Student: The target is a tRNA-binding domain-containing protein from Porphyridiaceae, possibly just one domain of it: MYGFVSAGVLGGAARSSLVLSARCSTSILRSRSQRTHLIVRQMCEASGESDENKVQVVDRNYEEELPLTELSRLEIRVGKVVECERHPDADTLYVEKVDVGEDEPRTIVSGLVNFMSQEELNGRTVIVLCNLKPRAMRGIKSHGMLLCASNEDHTKVDPLTAPPDAAIGSLITFEGHRAAPMDAGNRASKAFDKVASEFNTDADGIARFNATPFMTEAGACYSPAKLQGSVS

The starting binder is a nanobody: QVQLVESGGGLVQPGGSLRLSCVASGFTGSKKSINWFRQAPGKEREFVAGVRGFSDAIYYADSVKGRFTVSRDDAKNTVYLQMNSLKPEDTGVYYCKRLRRGSSGDLWGQGTQVTVSS

Here is the predicted structure of the unmutated complex.
């Protein structure tokens, strides 16, 4: 086992032989840099104490130092529509079963009938706001919201999607904001109300809070139609 | 008390095979949806493959399609990842993850190391 210490801004570390150290801090290991840093901090090679390095040191300090904001409270996940039907009692609504990575799919009601066909929506990878207070829509309780881009006059609506290798169920993150979603309910709904007007897509269709992209482990979420506008 | 435990990692030459296991203990009820992720040194975790509890649907990242296979043994509460034709870029710590609805959220195992090198 051999350890190496991150080569932070300390020029000394760059001057000394940098070694992937096996020491770890147990509290908050925050940000990560390329091999240089990640390098990180540790050190030392020899043959004897490498087991604590089973978890590669990723600079976790960044996440633990991030502020808790209204975005922090939202649970937004990659999902996949596994069934889609017209709502029996509303001409403009679909009722979907959406796999958000949980053991069972969610029932979600969405107002997409006038904007896309059932065949286009079924099987689609979508971005789901999961922790609003559930509400009945014409008698069917909806347990989430498909986040969609729309143009200014709402004549076009396009559900956001994730890059192909994003896992179903991946939590959407926002750089600069700690991810700490809360249980579904009124507090999460109020958090959404406070940030919703800042959700947008840019000219390439990238979904953002202000200028910060909706991120998955495989990249940013987007409108496949490259629809620029608001997101809701 | 619920937890996920991975096993089966090790050192293997390129072109070789390994079979990982994810054992879910302390869970009750229906089949679990399990995703496999991996993390190479200095990189973010990335999705590898997963299986849904409600439908047995299986999903693969493009980089592993045709080489990796997911299966499950519900009697043992275990999900397997069979990794064939391994490449050096498959090296990393492999984690299984389950998402519970509500306050528990994402549950991760501790990981198992896979190293592919000559």
């Amino acid at each position: 086992m051999y350890g190496f210490v991150s080569a932070g801004v300390l020029g000394g570390a760059a001057r000394s032989s940098l070694v992937l150290s096996a020491r770890c801090s147990t509290s908050i290991l925050r940000s990560r840099s390329q091999r240089t840093h990640l390098i990180v901090r540790q050190m030392c090679e020899a043959s004897g104490e490498s087991d604590e390095n089973k978890v590669q040191v990723v600079d976790r300090n960044y996440e633990e130092e991030l502020p808790l904001t209204e975005l922090s409270r939202l649970e937004i996940r990659v999902g996949k529509v596994v069934e889609c039907e017209r709502h029996p009692d509303a001409d403009t609504l679909y009722v979907e079963k959406v796999d958000v990575g949980e053991d069972e799919p969610r029932t979600i009601v969405s107002g997409l009938v006038n904007f896309m066909s059932q065949e286009e929506l079924n099987g689609r990878t979508v971005i789901v706001l999961c922790n609003l207070k559930p509400r009945a829509m014409r008698g069917i309780k909806s347990h989430g919201m498909l986040l969609c881009a729309s143009n200014e006059d709402h004549t076009k609506v396009d559900p956001l999607t994730a890059p192909p290798d994003a896992a179903i169920g991946s939590l959407i993150t926002f750089e600069g904001h700690r991810a700490a979603p809360m249980d579904a309910g009124n507090r999460a709904s109020k958090a959404f109300d406070k940030v919703a007007s800042e959700f947008n897509t840019d000219a390439d269709g990238i979904a953002r809070f202000n200028a910060t992209p909706f991120m998955t482990e495989a990249g940013a979420c987007y409108s496949p139609a490259k629809l620029q506008g608001s997101v809701s | 008390q619920v937890q996920l435990v991975e096993s089966g990692g090790g050192l293997v030459q390129p072109g070789g095979s390994l079979r990982l296991s994810c054992v879910a203990s302390g869970f009750t009820g229906s089949k679990k949806s399990i995703n496999w992720f991996r993390q190479a040194p200095g990189k973010e975790r990335e999705f590898v493959a997963g299986v849904r509890g409600f439908s047995d649907a299986i999903y693969y990242a493009d980089s592993v399609k045709g080489r990796f296979t997911v299966s499950r043994d519900d009697a043992k509460n275990t999900v397997y990842l069979q990794m064939n034709s391994l490449k050096p870029e498959d090296t990393g710590v492999y984690y299984c993850k389950r998402l519970r609805r509500g306050s528990s959220g994402d549950l991760w195992g501790q990981g198992t190391q896979v190293t592919v090198s000559s």

Where do they meet?

Tutor: Numbering each chain sequentially, without an antibody scheme, the site centres on the target's acidic stretch from D99 to E104. Nearby are its basic R77 and K80, and loops carrying A167, I168 and D183. Every structure and change in binding here is computed, not measured.

Student: What would you expect from K32P, in CDR1?

Tutor: Probably stronger binding, by prediction, so it becomes the working design. Lysine and proline both only graze target D103, but the binder shifts and its S30 gains a hydrogen bond to target E104. Proline restricts the backbone, which may help position the loop.

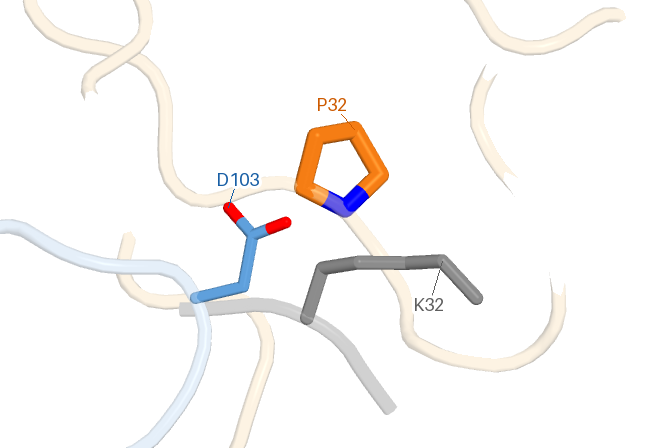
K32P beside target D103, with the old side chain gray, the new one orange and target residues blue. Here and below, any dashes link polar atoms that lie close in one sampled model; the text goes by what most predictions agree on, which may be fewer bonds.

Student: How do S30M, Y59F and L99M together affect complex formation?

Tutor: It is predicted to be disfavoured. In CDR3, M99 touches more of the target than leucine, adding V100 and G169. However, M30 cannot keep serine's hydrogen bond to target E104, and F59 in CDR2 loses target K80. Binder N35 also loses its bond to the target's I168 backbone. No single substitution can be blamed.

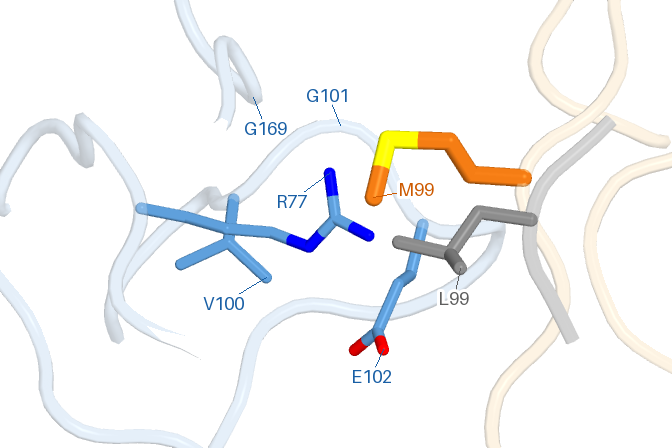
L99M with target R77, V100, G101, E102 and G169.

Student: S30R: gain, loss or wash?

Tutor: A predicted wash, so S30 stays. Arginine replaces the hydrogen bond to target E104 with packing and a salt bridge. Perhaps the cost of immobilising a long side chain and stripping away its water cancels the attraction.

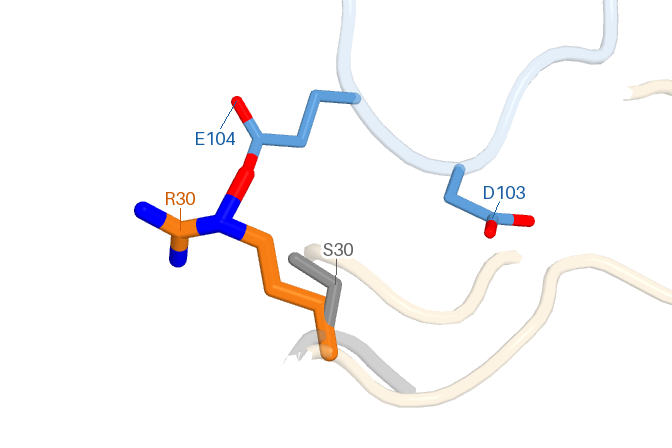
S30R with target D103 and E104.

Student: Does F54R, in CDR2, give the target a stronger partner than the working design?

Tutor: No, a far weaker one is predicted, with no reliable binding arrangement. Phenylalanine lies against target D99, E104 and P105. Arginine looks suited to those acids, but the inference is that a flat ring fits this surface better than a flexible, charged chain.

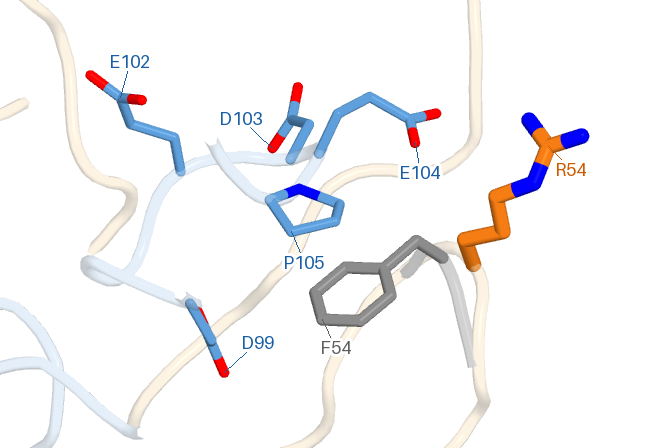
F54R laid onto the earlier pose, near target D99, E104 and P105.

Student: What should I expect from Y59F, R98K and D106T?

Tutor: Weaker binding is the likely outcome in the model. F59 keeps its contacts with target K80 and I168, and K98 preserves the salt bridge to target D103. Neutral T106, though, gives up CDR3's salt bridge to target R77, and binder S33 loses its bond to the target's E102 backbone. The missing charge is a plausible cause, but it isn't isolated.

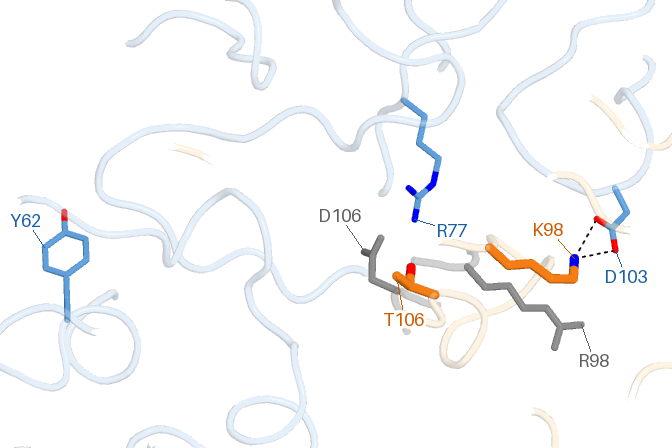
D106T and R98K with target Y62, R77 and D103.

Student: What is the forecast for the complex with R52E, F54L and D106E?

Tutor: Its formation is predicted to be strongly disfavoured, and the binder cannot be placed with confidence. R52, in CDR2, normally pairs with target D99, so glutamate could bring repulsion. Leucine removes the ring at 54, and the longer acid at 106 may fit target R77 differently. Any of these could contribute.

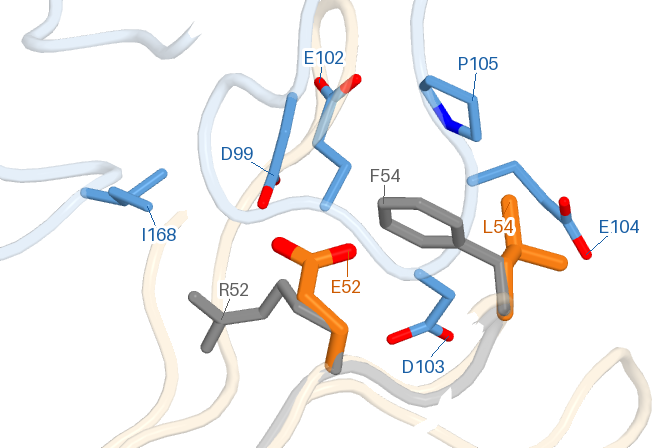
F54L and R52E laid onto the earlier pose, near target D99, E104 and P105.

Student: Is R98H a gain, a loss or a wash?

Tutor: A predicted loss. Arginine forms a salt bridge with target D103, whereas histidine hardly reaches it. Histidine is shorter and mostly uncharged at neutral pH, which suggests this position benefits from a long, positive side chain.

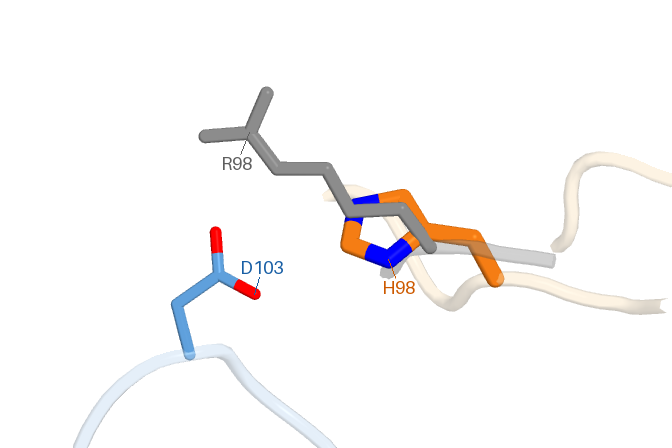
R98H beside target D103.

Student: Would R52H, Y59S and D106S make a stronger partner?

Tutor: No, the model expects a much weaker one and finds no trustworthy pose. The substitutions remove the charges that pair with target D99 and R77, along with the ring resting on target K80 and I168. Their separate costs are unknown.

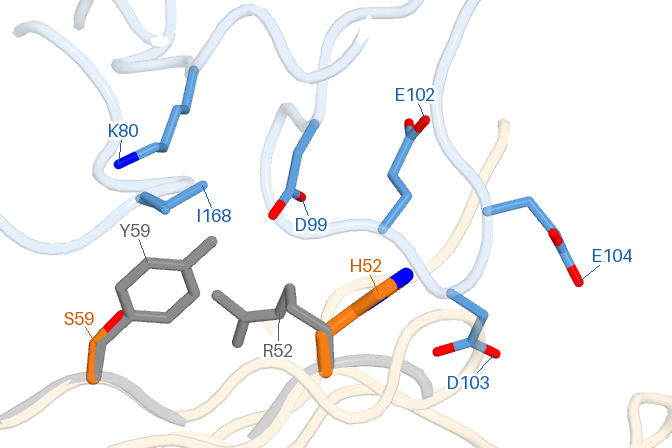
R52H and Y59S laid onto the earlier pose, near target K80, D99 and I168.

Student: What happens with S33G, S103K and D106A?

Tutor: Expect much weaker binding, with a different modelled pose. G33 keeps a backbone bond to target D103 but loses serine's bond to the target's E102 backbone. In CDR3, S103 hydrogen-bonds to target D183, which K103 only brushes despite its opposite charge. A106 trades the salt bridge to target R77 for a backbone bond to target V58. Together, these losses may unseat the binder.

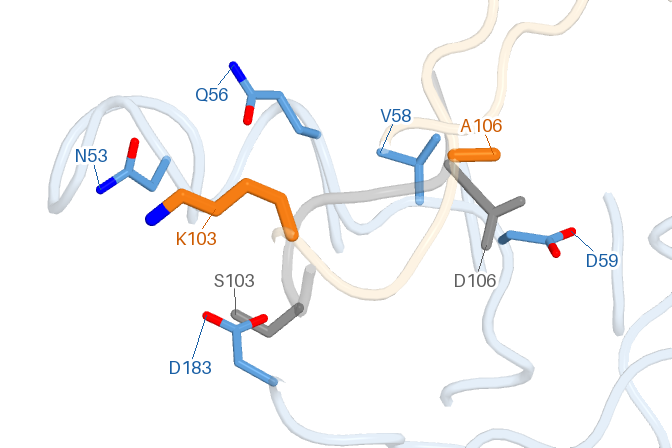
D106A and S103K, with the old binder laid onto the new pose, near target V58 and D183.

Student: How does F54A affect complex formation?

Tutor: It is predicted to be heavily disfavoured. Alanine still touches target E104 and gains a backbone bond to target D103, but loses the packing on D99 and P105. Binder Y59 leaves target K80 and bonds to D99. Apparently these new hydrogen bonds cannot replace the ring.

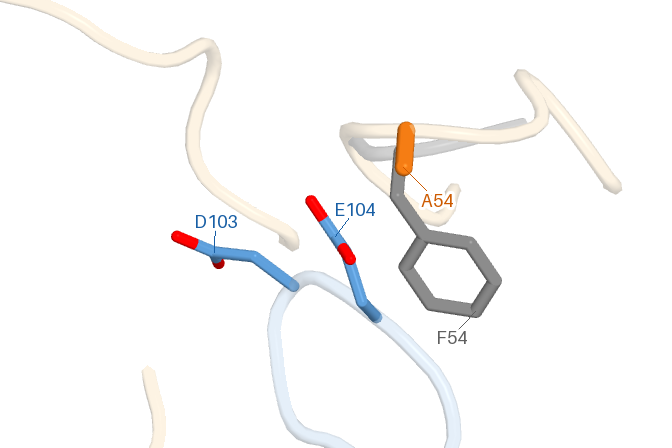
F54A, with the old binder laid onto the new pose, beside target D103 and E104.

Student: P32K, L99I and S103A: gain, loss or wash?

Tutor: A wash in the prediction, so none is kept. The restored lysine, like proline, only skims target D103. I99 exchanges contact with target R77 for G169, while A103 keeps just the backbone bond to target D183. Since proline helps when introduced alone, opposing effects may be cancelling.

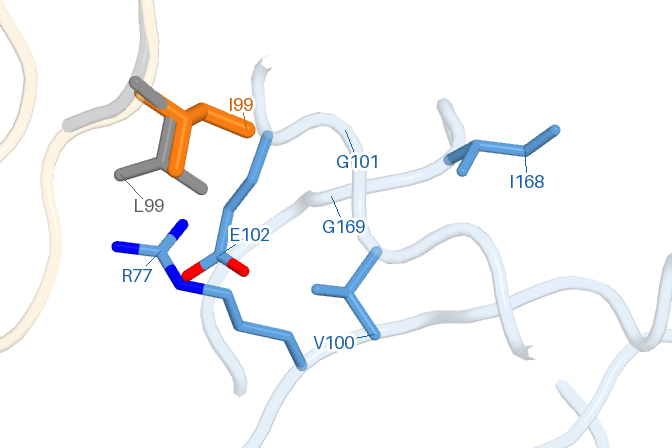
L99I, with the old binder laid onto the new pose, near target R77, G101, E102 and G169.

Student: Do P32K, R52G and I58T give the target a stronger partner?

Tutor: No, a far weaker one is computed, in a different pose. K32 now rests on target E102, glycine removes the salt bridge to target D99, and CDR2 position 58 makes no lasting contact either way. Every design replacing R52 fares badly, which implicates it, although it never changes alone.

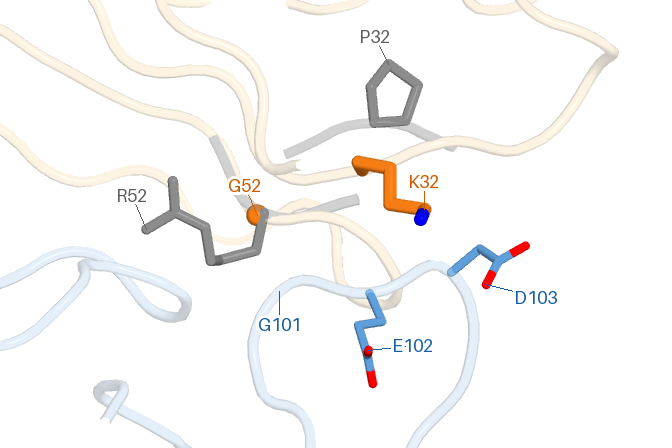
P32K and R52G, with the old binder laid onto the new pose, near target G101, E102 and D103.

Student: What would you expect from K97S, at the base of CDR3?

Tutor: Much weaker binding is predicted. Lysine sits near the like-charged target R77, and serine removes that apparent repulsion, making no stable contact itself. As the binder shifts, its R101 stops packing on target R106. The contacts don't explain so large a loss; perhaps lysine supports the loop's shape.

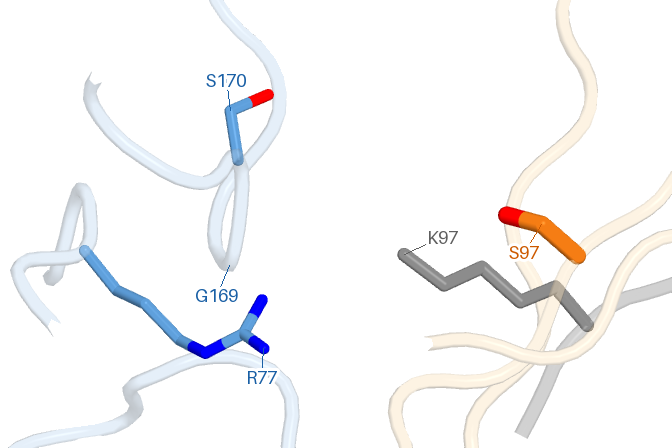
K97S near target R77, G169 and S170.

Student: What do F54Y, I58T and L99I do to complex formation?

Tutor: It is predicted to be favoured, and all three enter the working design. Y54 keeps the ring against target D99, E104 and P105 and adds a hydrogen bond to D99. I99 retains target R77, G101 and E102 and adds G169, while T58 makes no consistent contact. Binder S30 loses its bond to target E104. Tyrosine's hydroxyl is an appealing explanation, but it isn't isolated.

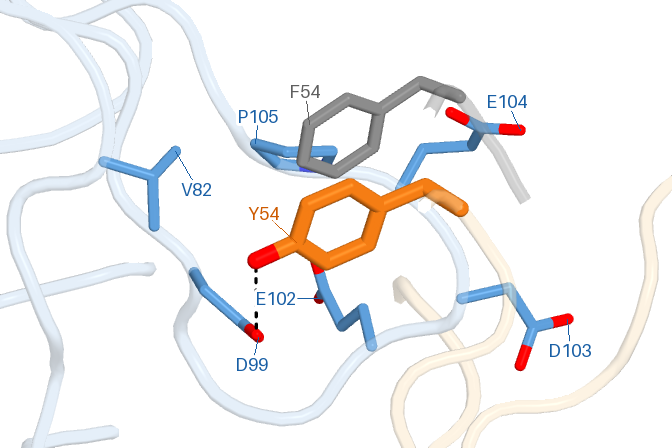
F54Y with target V82, D99, E104 and P105.

Student: And Y54S: gain, loss or wash?

Tutor: A predicted loss, so tyrosine stays. Serine touches target E104 and makes a backbone bond to target D103, but loses the hydrogen bond to D99 and the packing on D99 and P105. Binder Y59 again leaves target K80. A hydroxyl seems insufficient without the ring's reach and surface.

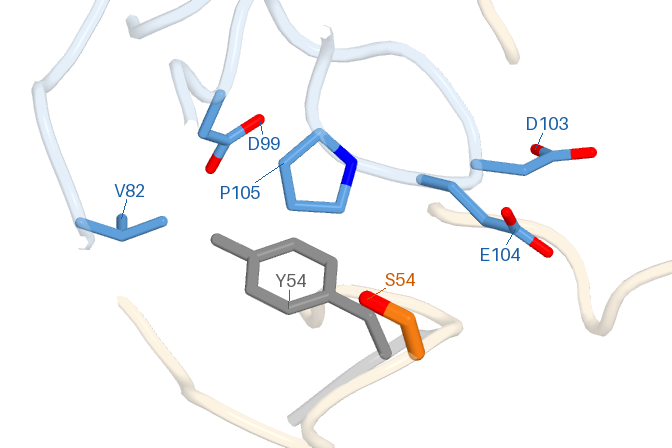
Y54S near target D99, D103, E104 and P105.

Student: Which design comes out best overall?

Tutor: The one carrying K32P, F54Y, I58T and L99I. It is predicted to bind far better than the start, with a confidently modelled interface: QVQLVESGGGLVQPGGSLRLSCVASGFTGSKPSINWFRQAPGKEREFVAGVRGYSDATYYADSVKGRFTVSRDDAKNTVYLQMNSLKPEDTGVYYCKRIRRGSSGDLWGQGTQVTVSS

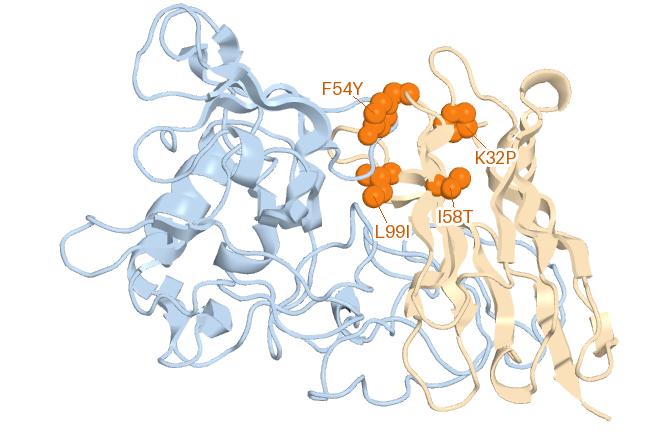
The final complex, with the target pale blue, the binder pale orange and side chains that differ from the start as orange spheres.

Student: So what does this target want from a binder?

Tutor: The predictions favour an aromatic ring at binder position 54, against target D99, E104 and P105, and a long positive side chain at 98, facing target D103. They also favour keeping K97 and, more tentatively, proline at 32.

Combined substitutions support R52 paired with target D99, D106 paired with target R77, Y59 over target K80 and I168, and a branched hydrophobic residue at 99. The best design also retains hydrogen bonds from binder S33, N35 and S103, a salt bridge from its R101 to target E102, and framework packing by F37 and F47 on target A167.

The predictions argue against small or positively charged residues at 54, breaking the existing salt bridges, and removing a lysine merely because a like charge is near. Nor do they reward simply adding positive charge against this acidic surface: the side chain also has to fit.